The target is a bacterial DUF302 domain-containing protein.

Target sequence: MAEDGLITAQSRFGVTETIDRLAEAIERSGLHVFTRIDHAAGARDVGASLRPTELLIFGNPRGGTPLMQDRQLAGIDLPLKALAWEDEDGKIWLSYNDPHWIAERHGLGETSRATVAAMAAGMKKMIAAAAGMDQS

Starting nanobody, numbered sequentially along the chain: QVQLQESGGGLVQAGGSLRLSCAASGYTASIVATGWYRQAPGKEREFVAAITYDGDTEYADSVKGRFTISRDNAKNTVYLQMNSLKPEDTAVYYCAAIRLSDPGVPYWGQGTQVTVSS

Computed backbone of the complex, before any changes:
Amino acid sequence: MAEDGLITAQSRFGVTETIDRLAEAIERSGLHVFTRIDHAAGARDVGASLRPTELLIFGNPRGGTPLMQDRQLAGIDLPLKALAWEDEDGKIWLSYNDPHWIAERHGLGETSRATVAAMAAGMKKMIAAAAGMDQS
Amino acid sequence: QVQLQESGGGLVQAGGSLRLSCAASGYTASIVATGWYRQAPGKEREFVAAITYDGDTEYADSVKGRFTISRDNAKNTVYLQMNSLKPEDTAVYYCAAIRLSDPGVPYWGQGTQVTVSS
């Protein structure tokens, strides 16, 4: 389990392209993109600079609702989200919260265990496709 | 549009073993995890074990070390090997297939009875 609950994969593509690819993988999986936030654009709007950084928020109420029925406060970490970002060396990363970490943080019960496992496996699959790492 | 067929239940003495099978048919490509749940009379359904499409496994504390979940992709079948069975394991065991798009809405099998006599 990641120390801080974040899982990070390196992307072969730029930040915008990585998020475009993630959105496509999400749609192929039958999930919905709720919002896309360009943090670098936001920085420019206030006269600052930030290396490329984009957030994608996505999910399906059918997946999130049972978790919130188990522990309502889990909703602070839902829907799921992922951040594509460029580091100071120009490498591109795609990071997300591990659904197992969300479950542990909120004390989700055994009834949520299979759903959490499915979400973690599904995230791993979509992140790999987005980052260009979906080797078979 | 996924159909699940459990088999392998039955009557067994305490300390014995059973192997449950869950064969999936239909539109199985969307399944990212398969799990086993059980429900004893007068009790809530409880989680037993799950296996993801890429082989990660999870177990309820009450069955760790005694039960093993596994998968045969060629047969679209998930197995639950149950060893060191106890009377407390008596329940109807249900297979659940979980899709990425609707992870809170599993497809369920019909259930198979496991009875452990003392």

All structures and binding effects here are computed, and none has been tested by experiment.

The first mutant changes the binder's tyrosine 53 to tryptophan, aspartate 56 to serine and leucine 100 to glutamine. Tyr53 rests on target Ala121 and Lys125, Asp56 has no stable partner, and Leu100 lies among target Ser29, Leu31, Gly122 and Met126. In the model, the mutations appear to compromise binding, so the starting nanobody remains the template. Trp53 and Gln100 each hydrogen-bond to the target backbone, but Gln100 loses target Leu31. A polar amide may be ill suited to this greasy patch.

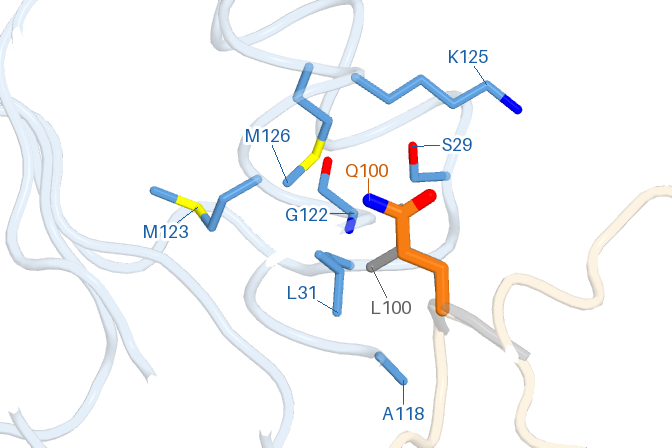
Leucine 100 to glutamine near target Ser29, Leu31, Gly122 and Met126, with the old side chain gray, the new one orange and target residues blue. These views use one predicted model apiece and draw its polar contacts as dashes; the text follows the consensus of the predictions, so the two can differ.

Valine 32 to lysine and aspartate 54 to glutamate alter a contact with target Ala118 and a salt bridge to target Lys124. Their predicted effect is to reduce binding sharply. No reliable binding geometry emerges, so contacts cannot explain the loss.

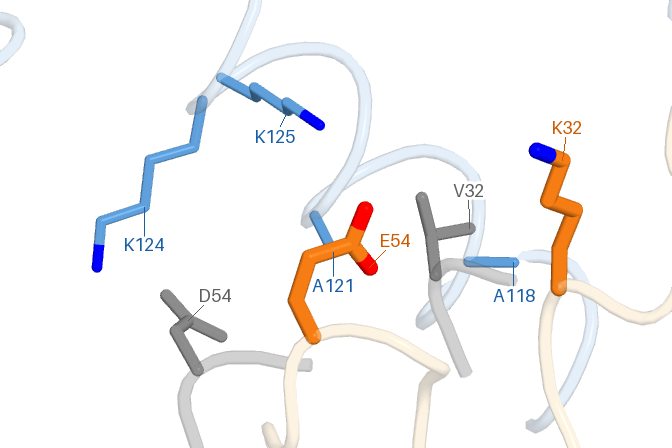
Valine 32 to lysine and aspartate 54 to glutamate, near target Ala118 and Lys124.

Tyrosine 53 to alanine removes the ring lying on target Ala121 and Lys125, while glycine 104 to threonine enlarges a residue that grazes target Arg62, Gly63, Pro66 and Thr115. As modeled, this mutant looks like a far worse binder than the template. It cannot be placed with confidence, leaving lost packing and a crowded loop as conjectures.

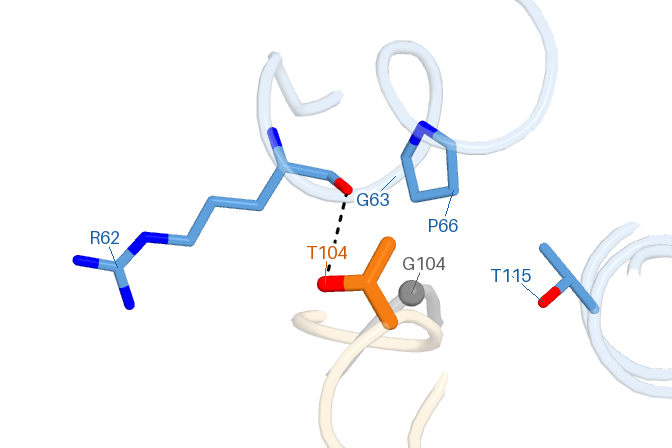
Glycine 104 to threonine, near target Arg62, Gly63, Pro66 and Thr115.

Tyrosine 53 to tryptophan, over target Ala121 and Lys125, is paired with aspartate 102 to glutamate, at a salt bridge to target Arg62. According to the prediction, the binder holds the target about as well as before, and the template stays. Glu102 keeps the bridge and Trp53 bonds to the backbone of target Ala121. Elsewhere, a new bridge to target Arg113 accompanies lost hydrogen bonds to target His100 and Thr115, so gains and losses may cancel.

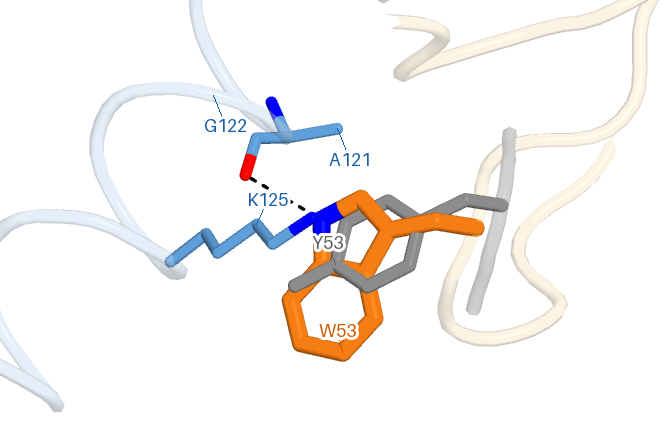
Tyrosine 53 to tryptophan, near target Ala121, Gly122 and Lys125.

Tyrosine 53 to asparagine and isoleucine 98 to valine shrink side chains along one target helix, the former at Ala121 and Lys125, the latter at Ala114 and Ala118. The predicted grip is looser than before. Val98 retains both partners, but Asn53 makes no lasting contact, suggesting that it is too short to replace the ring.

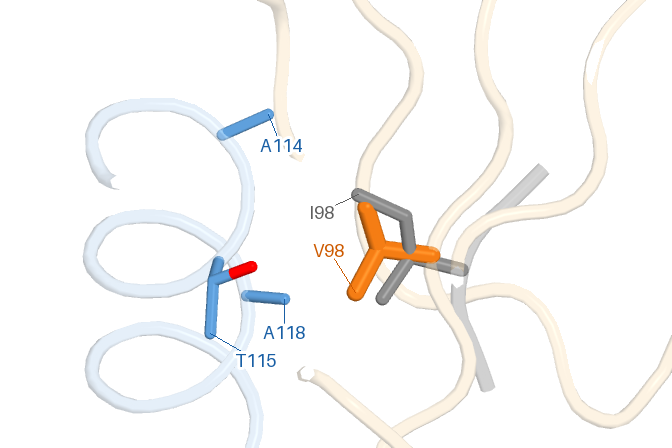
Isoleucine 98 to valine, near target Ala114, Thr115 and Ala118.

The next mutant takes aspartate 56 to serine, glutamate 58 to aspartate and valine 105 to isoleucine. Of the originals, only Glu58 steadily engages the target, at His100 and Arg113. By calculation, these mutations appear to weaken binding. Ile105 reaches target Arg62, and Asp58 keeps the salt bridge to target Arg113 but loses the hydrogen bond to target His100, plausibly through its shorter reach.

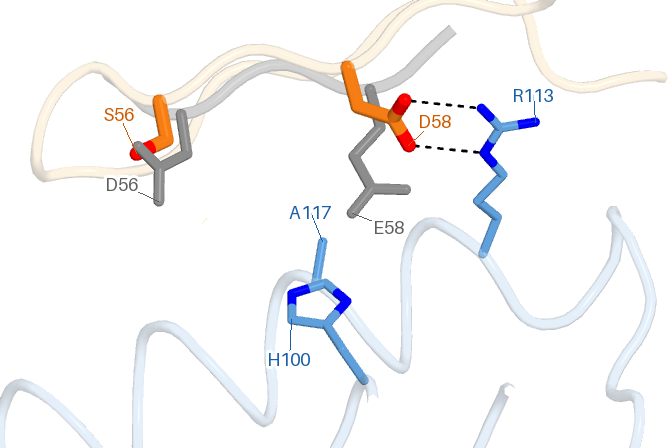
Glutamate 58 to aspartate and aspartate 56 to serine, near target His100, Arg113 and Ala117.

Glutamate 58 to aspartate recurs with serine 101 to arginine and aspartate 102 to glutamate. Glu58 engages target His100 and Arg113, Ser101 meets target Gly30 and Asn60, and Asp102 pairs with target Arg62. The computed effect is to reduce binding. Arg101 and Glu102 preserve the old contacts, while the bond to target His100 disappears again, a possible common cause of both declines.

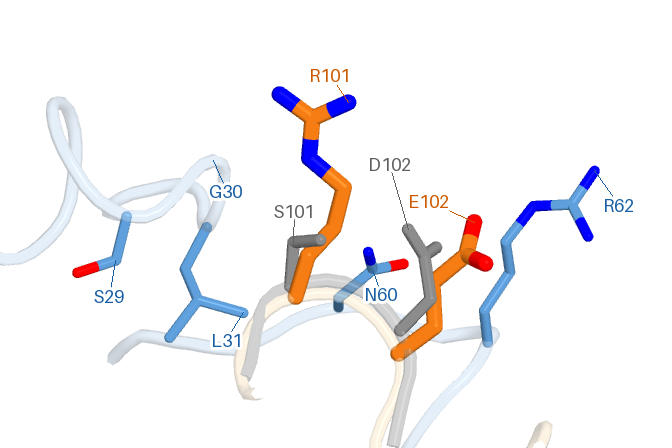
Serine 101 to arginine and aspartate 102 to glutamate, near target Gly30, Asn60 and Arg62.

Leucine 100 to phenylalanine, at the patch of target Ser29, Leu31, Gly122 and Met126, comes with aspartate 102 to glutamate, opposite target Arg62. In the prediction this mutant looks like a better binder, and it becomes the template. Phe100 gives up target Ser29 but adds target Leu80, Met119 and Met123, while Glu102 keeps its bridge. Binder Tyr37 also gains a bond to the backbone of target Thr111. The ring plausibly fills a hydrophobic pocket more completely, although neither mutation is tested alone.

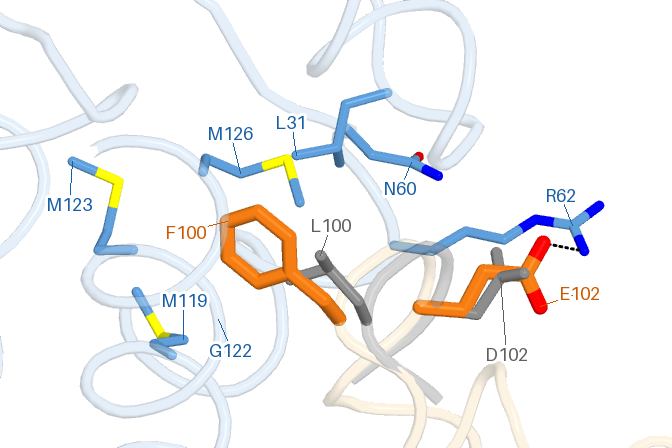
Leucine 100 to phenylalanine and aspartate 102 to glutamate, near target Leu31, Arg62, Met119, Met123 and Met126.

Threonine 52 to tyrosine, glutamate 58 to histidine and serine 101 to leucine follow. Thr52 sits on target Ala117 and Ala121, Glu58 pairs with target Arg113, and Ser101 meets target Gly30 and Asn60. The mutations are predicted to make the binder much worse at holding the target. Leu101 reaches target Leu80 and Met119, but His58 forms no salt bridge and the binder shifts, shedding contacts at its Ala33 and Tyr37. Added bulk may force a poorer overall fit.

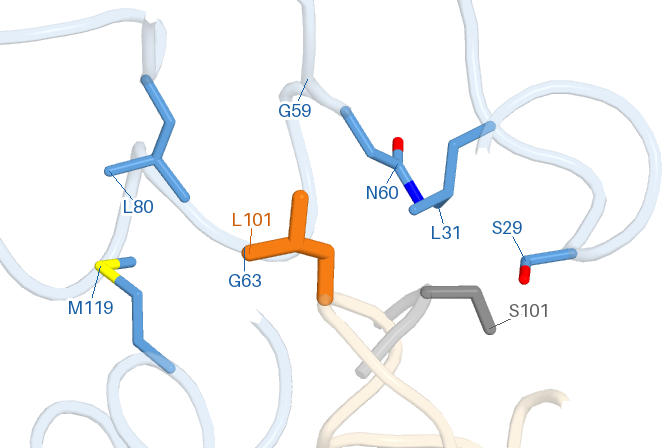
Serine 101 to leucine, near target Leu31, Asn60, Leu80 and Met119.

Threonine 52 to aspartate and tyrosine 53 to serine alter residues covering target Ala117, Ala121 and Lys125, and glycine 104 to isoleucine adds bulk near target Gly63 and Thr115. The expected grip is far looser than before. With no dependable geometry, the cause remains unresolved.

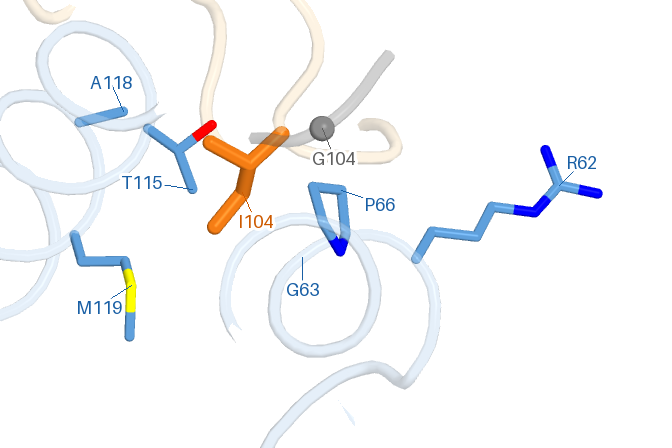
Glycine 104 to isoleucine, near target Arg62, Gly63, Pro66 and Thr115.

Threonine 52 to asparagine, over target Ala117 and Ala121, accompanies tyrosine 59 to threonine, where the binder backbone bonds to target Arg113. In the model, the pair appears to compromise binding severely. Asn52 only brushes target Ala121, Thr59 loses the bond, and binder Ala33 and Tyr37 lose contacts too. Either mutation could be unseating the binder from the helix.

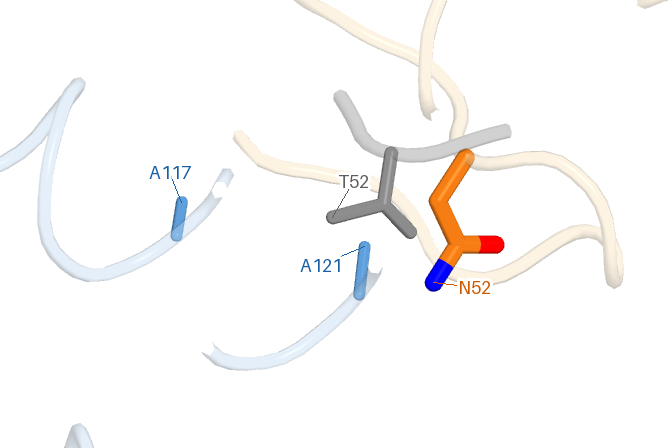
Threonine 52 to asparagine, near target Ala117 and Ala121.

Aspartate 54 to alanine removes the partner of target Lys124, and proline 103 to aspartate replaces a ring nestled against target Gly63, Thr115 and Met119. The predicted effect is a steep reduction in binding. No trustworthy arrangement is found, though a lost salt bridge and a charge in a largely nonpolar niche could both be costly.

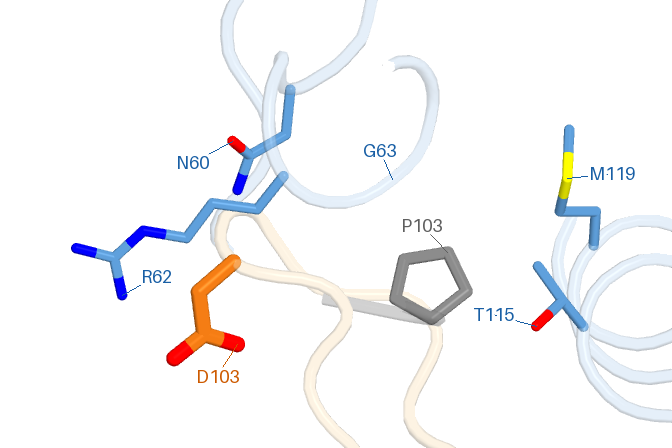
Proline 103 to aspartate, with the mutant overlaid on the template's pose, near target Gly63, Thr115 and Met119.

Another mutant takes alanine 33 to serine, isoleucine 98 to valine and serine 101 to tyrosine. Ala33 touches target Ala118, Ile98 touches target Ala114 and Ala118, and Ser101 meets target Gly30 and Asn60. Computationally, it looks like a much worse binder than the template. Tyr101 makes extensive contacts, including target Leu80 and Met119, but Ser33 and Val98 largely let go of the helix. As with leucine, a larger residue at 101 may gain its contacts at the expense of others.

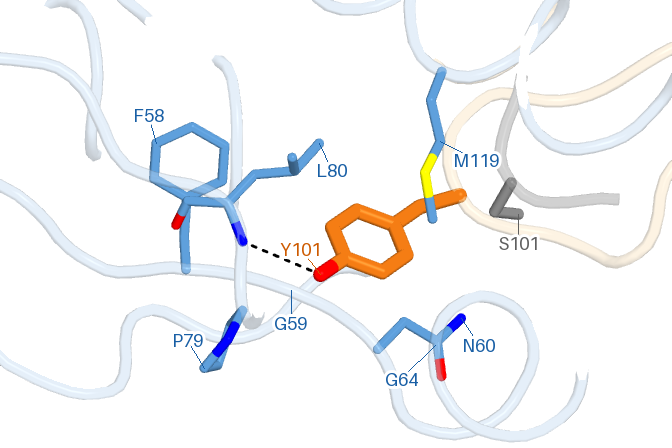
Serine 101 to tyrosine, with the old binder overlaid on the new pose, near target Gly59, Asn60, Leu80 and Met119.

Alanine 29 to aspartate and valine 105 to threonine change residues that respectively skim target Lys125 and lean on target Arg62. According to the prediction, they make the binder better at holding the target, and both enter the template. Asp29 bonds through its backbone to target Lys125, while Thr105 has no stable partner. Binder Asp61 engages target Glu110 and Arg113 as binder Tyr37 disengages. An acid near basic target residues may help, but the two mutations' contributions cannot be separated.

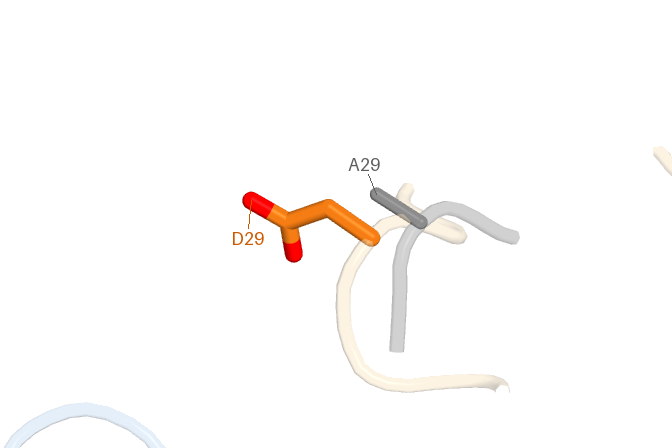
Alanine 29 to aspartate, with no target residue close enough to be drawn.

Tyrosine 53 to tryptophan is now combined with arginine 99 to leucine. Tyr53 covers target Ala121 and Lys125 and bonds to the latter's backbone, whereas Arg99 has no lasting target contact. The modeled grip is much looser than before. Trp53 keeps the packing and bonds to the backbone of target Ala121 instead, and Leu99 stays unengaged. These contacts do not explain the drop, though Arg99 might support the conformation of its own loop.

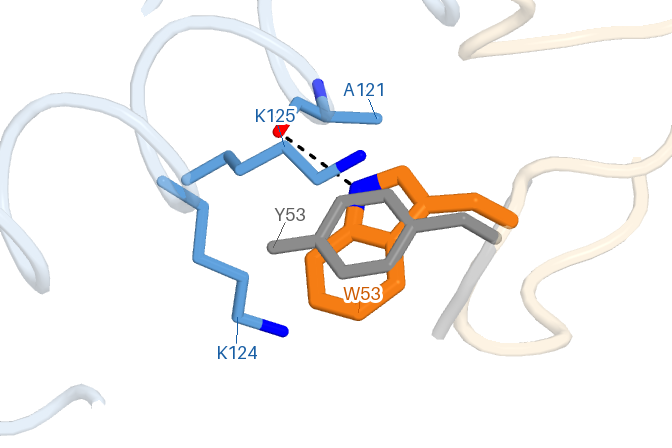
Tyrosine 53 to tryptophan, near target Ala121, Lys124 and Lys125.

Tyrosine 53 to tryptophan next joins aspartate 56 to arginine and glutamate 102 to aspartate. Tyr53 lies on target Ala121 and Lys125, Asp56 is unengaged, and Glu102 pairs with target Arg62. By calculation, the mutations appear to boost binding, and all are kept. Arg56 packs against and hydrogen-bonds to target His100, Trp53 bonds to the backbone of target Ala121 and extends to target Lys124, and Asp102 retains the bridge. Arginine's long reach may contribute, but no mutant isolates it.

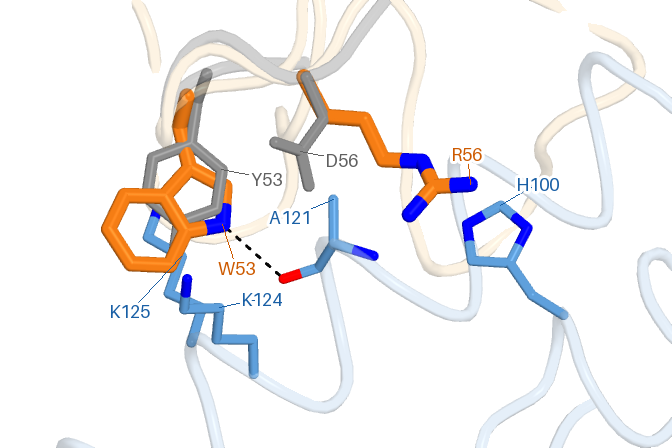
Tyrosine 53 to tryptophan and aspartate 56 to arginine, near target His100, Ala121, Lys124 and Lys125.

This mutant is the best overall, with a confidently modeled interface and far better predicted binding than the start. It carries alanine 29 to aspartate, tyrosine 53 to tryptophan, aspartate 56 to arginine, leucine 100 to phenylalanine and valine 105 to threonine.

Final sequence: QVQLQESGGGLVQAGGSLRLSCAASGYTDSIVATGWYRQAPGKEREFVAAITWDGRTEYADSVKGRFTISRDNAKNTVYLQMNSLKPEDTAVYYCAAIRFSDPGTPYWGQGTQVTVSS

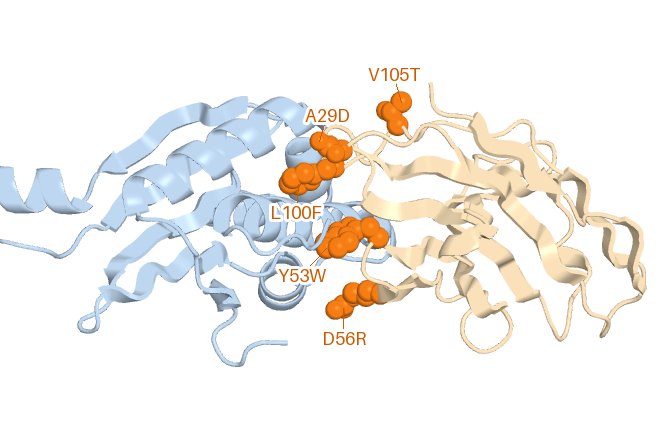
The final complex, with the target pale blue, the binder pale orange and side chains that differ from the start as orange spheres.

The predictions favor a binder that lies close along the target's alanine-rich helix and fills the adjoining hydrophobic pocket. In the best design, Phe100 occupies that pocket, lined by target Leu31, Leu80, Met119, Met123 and Met126. The binder's compact Val32, Thr52 and Pro103 fit against the helix, and a large aromatic at 53 covers target Ala121 and Lys125, although tryptophan is never shown to surpass tyrosine by itself.

Around this core, the models favor complementary polar groups. Binder Asp29, Asp54, Asp61 and either acid at 102 pair with target Arg28, Lys124, Arg113 and Arg62 respectively, and the long Arg56 reaches target His100.

The changes to avoid come from combined mutations, so each is only a suspect. Predicted binding falls in mutants with a small residue at 53, a polar one at 100, a charge at 32 or 103, bulk at 101 or 104, a shortened side chain at 58 or 98, or a replacement for the binder's Thr52, Asp54 or Arg99.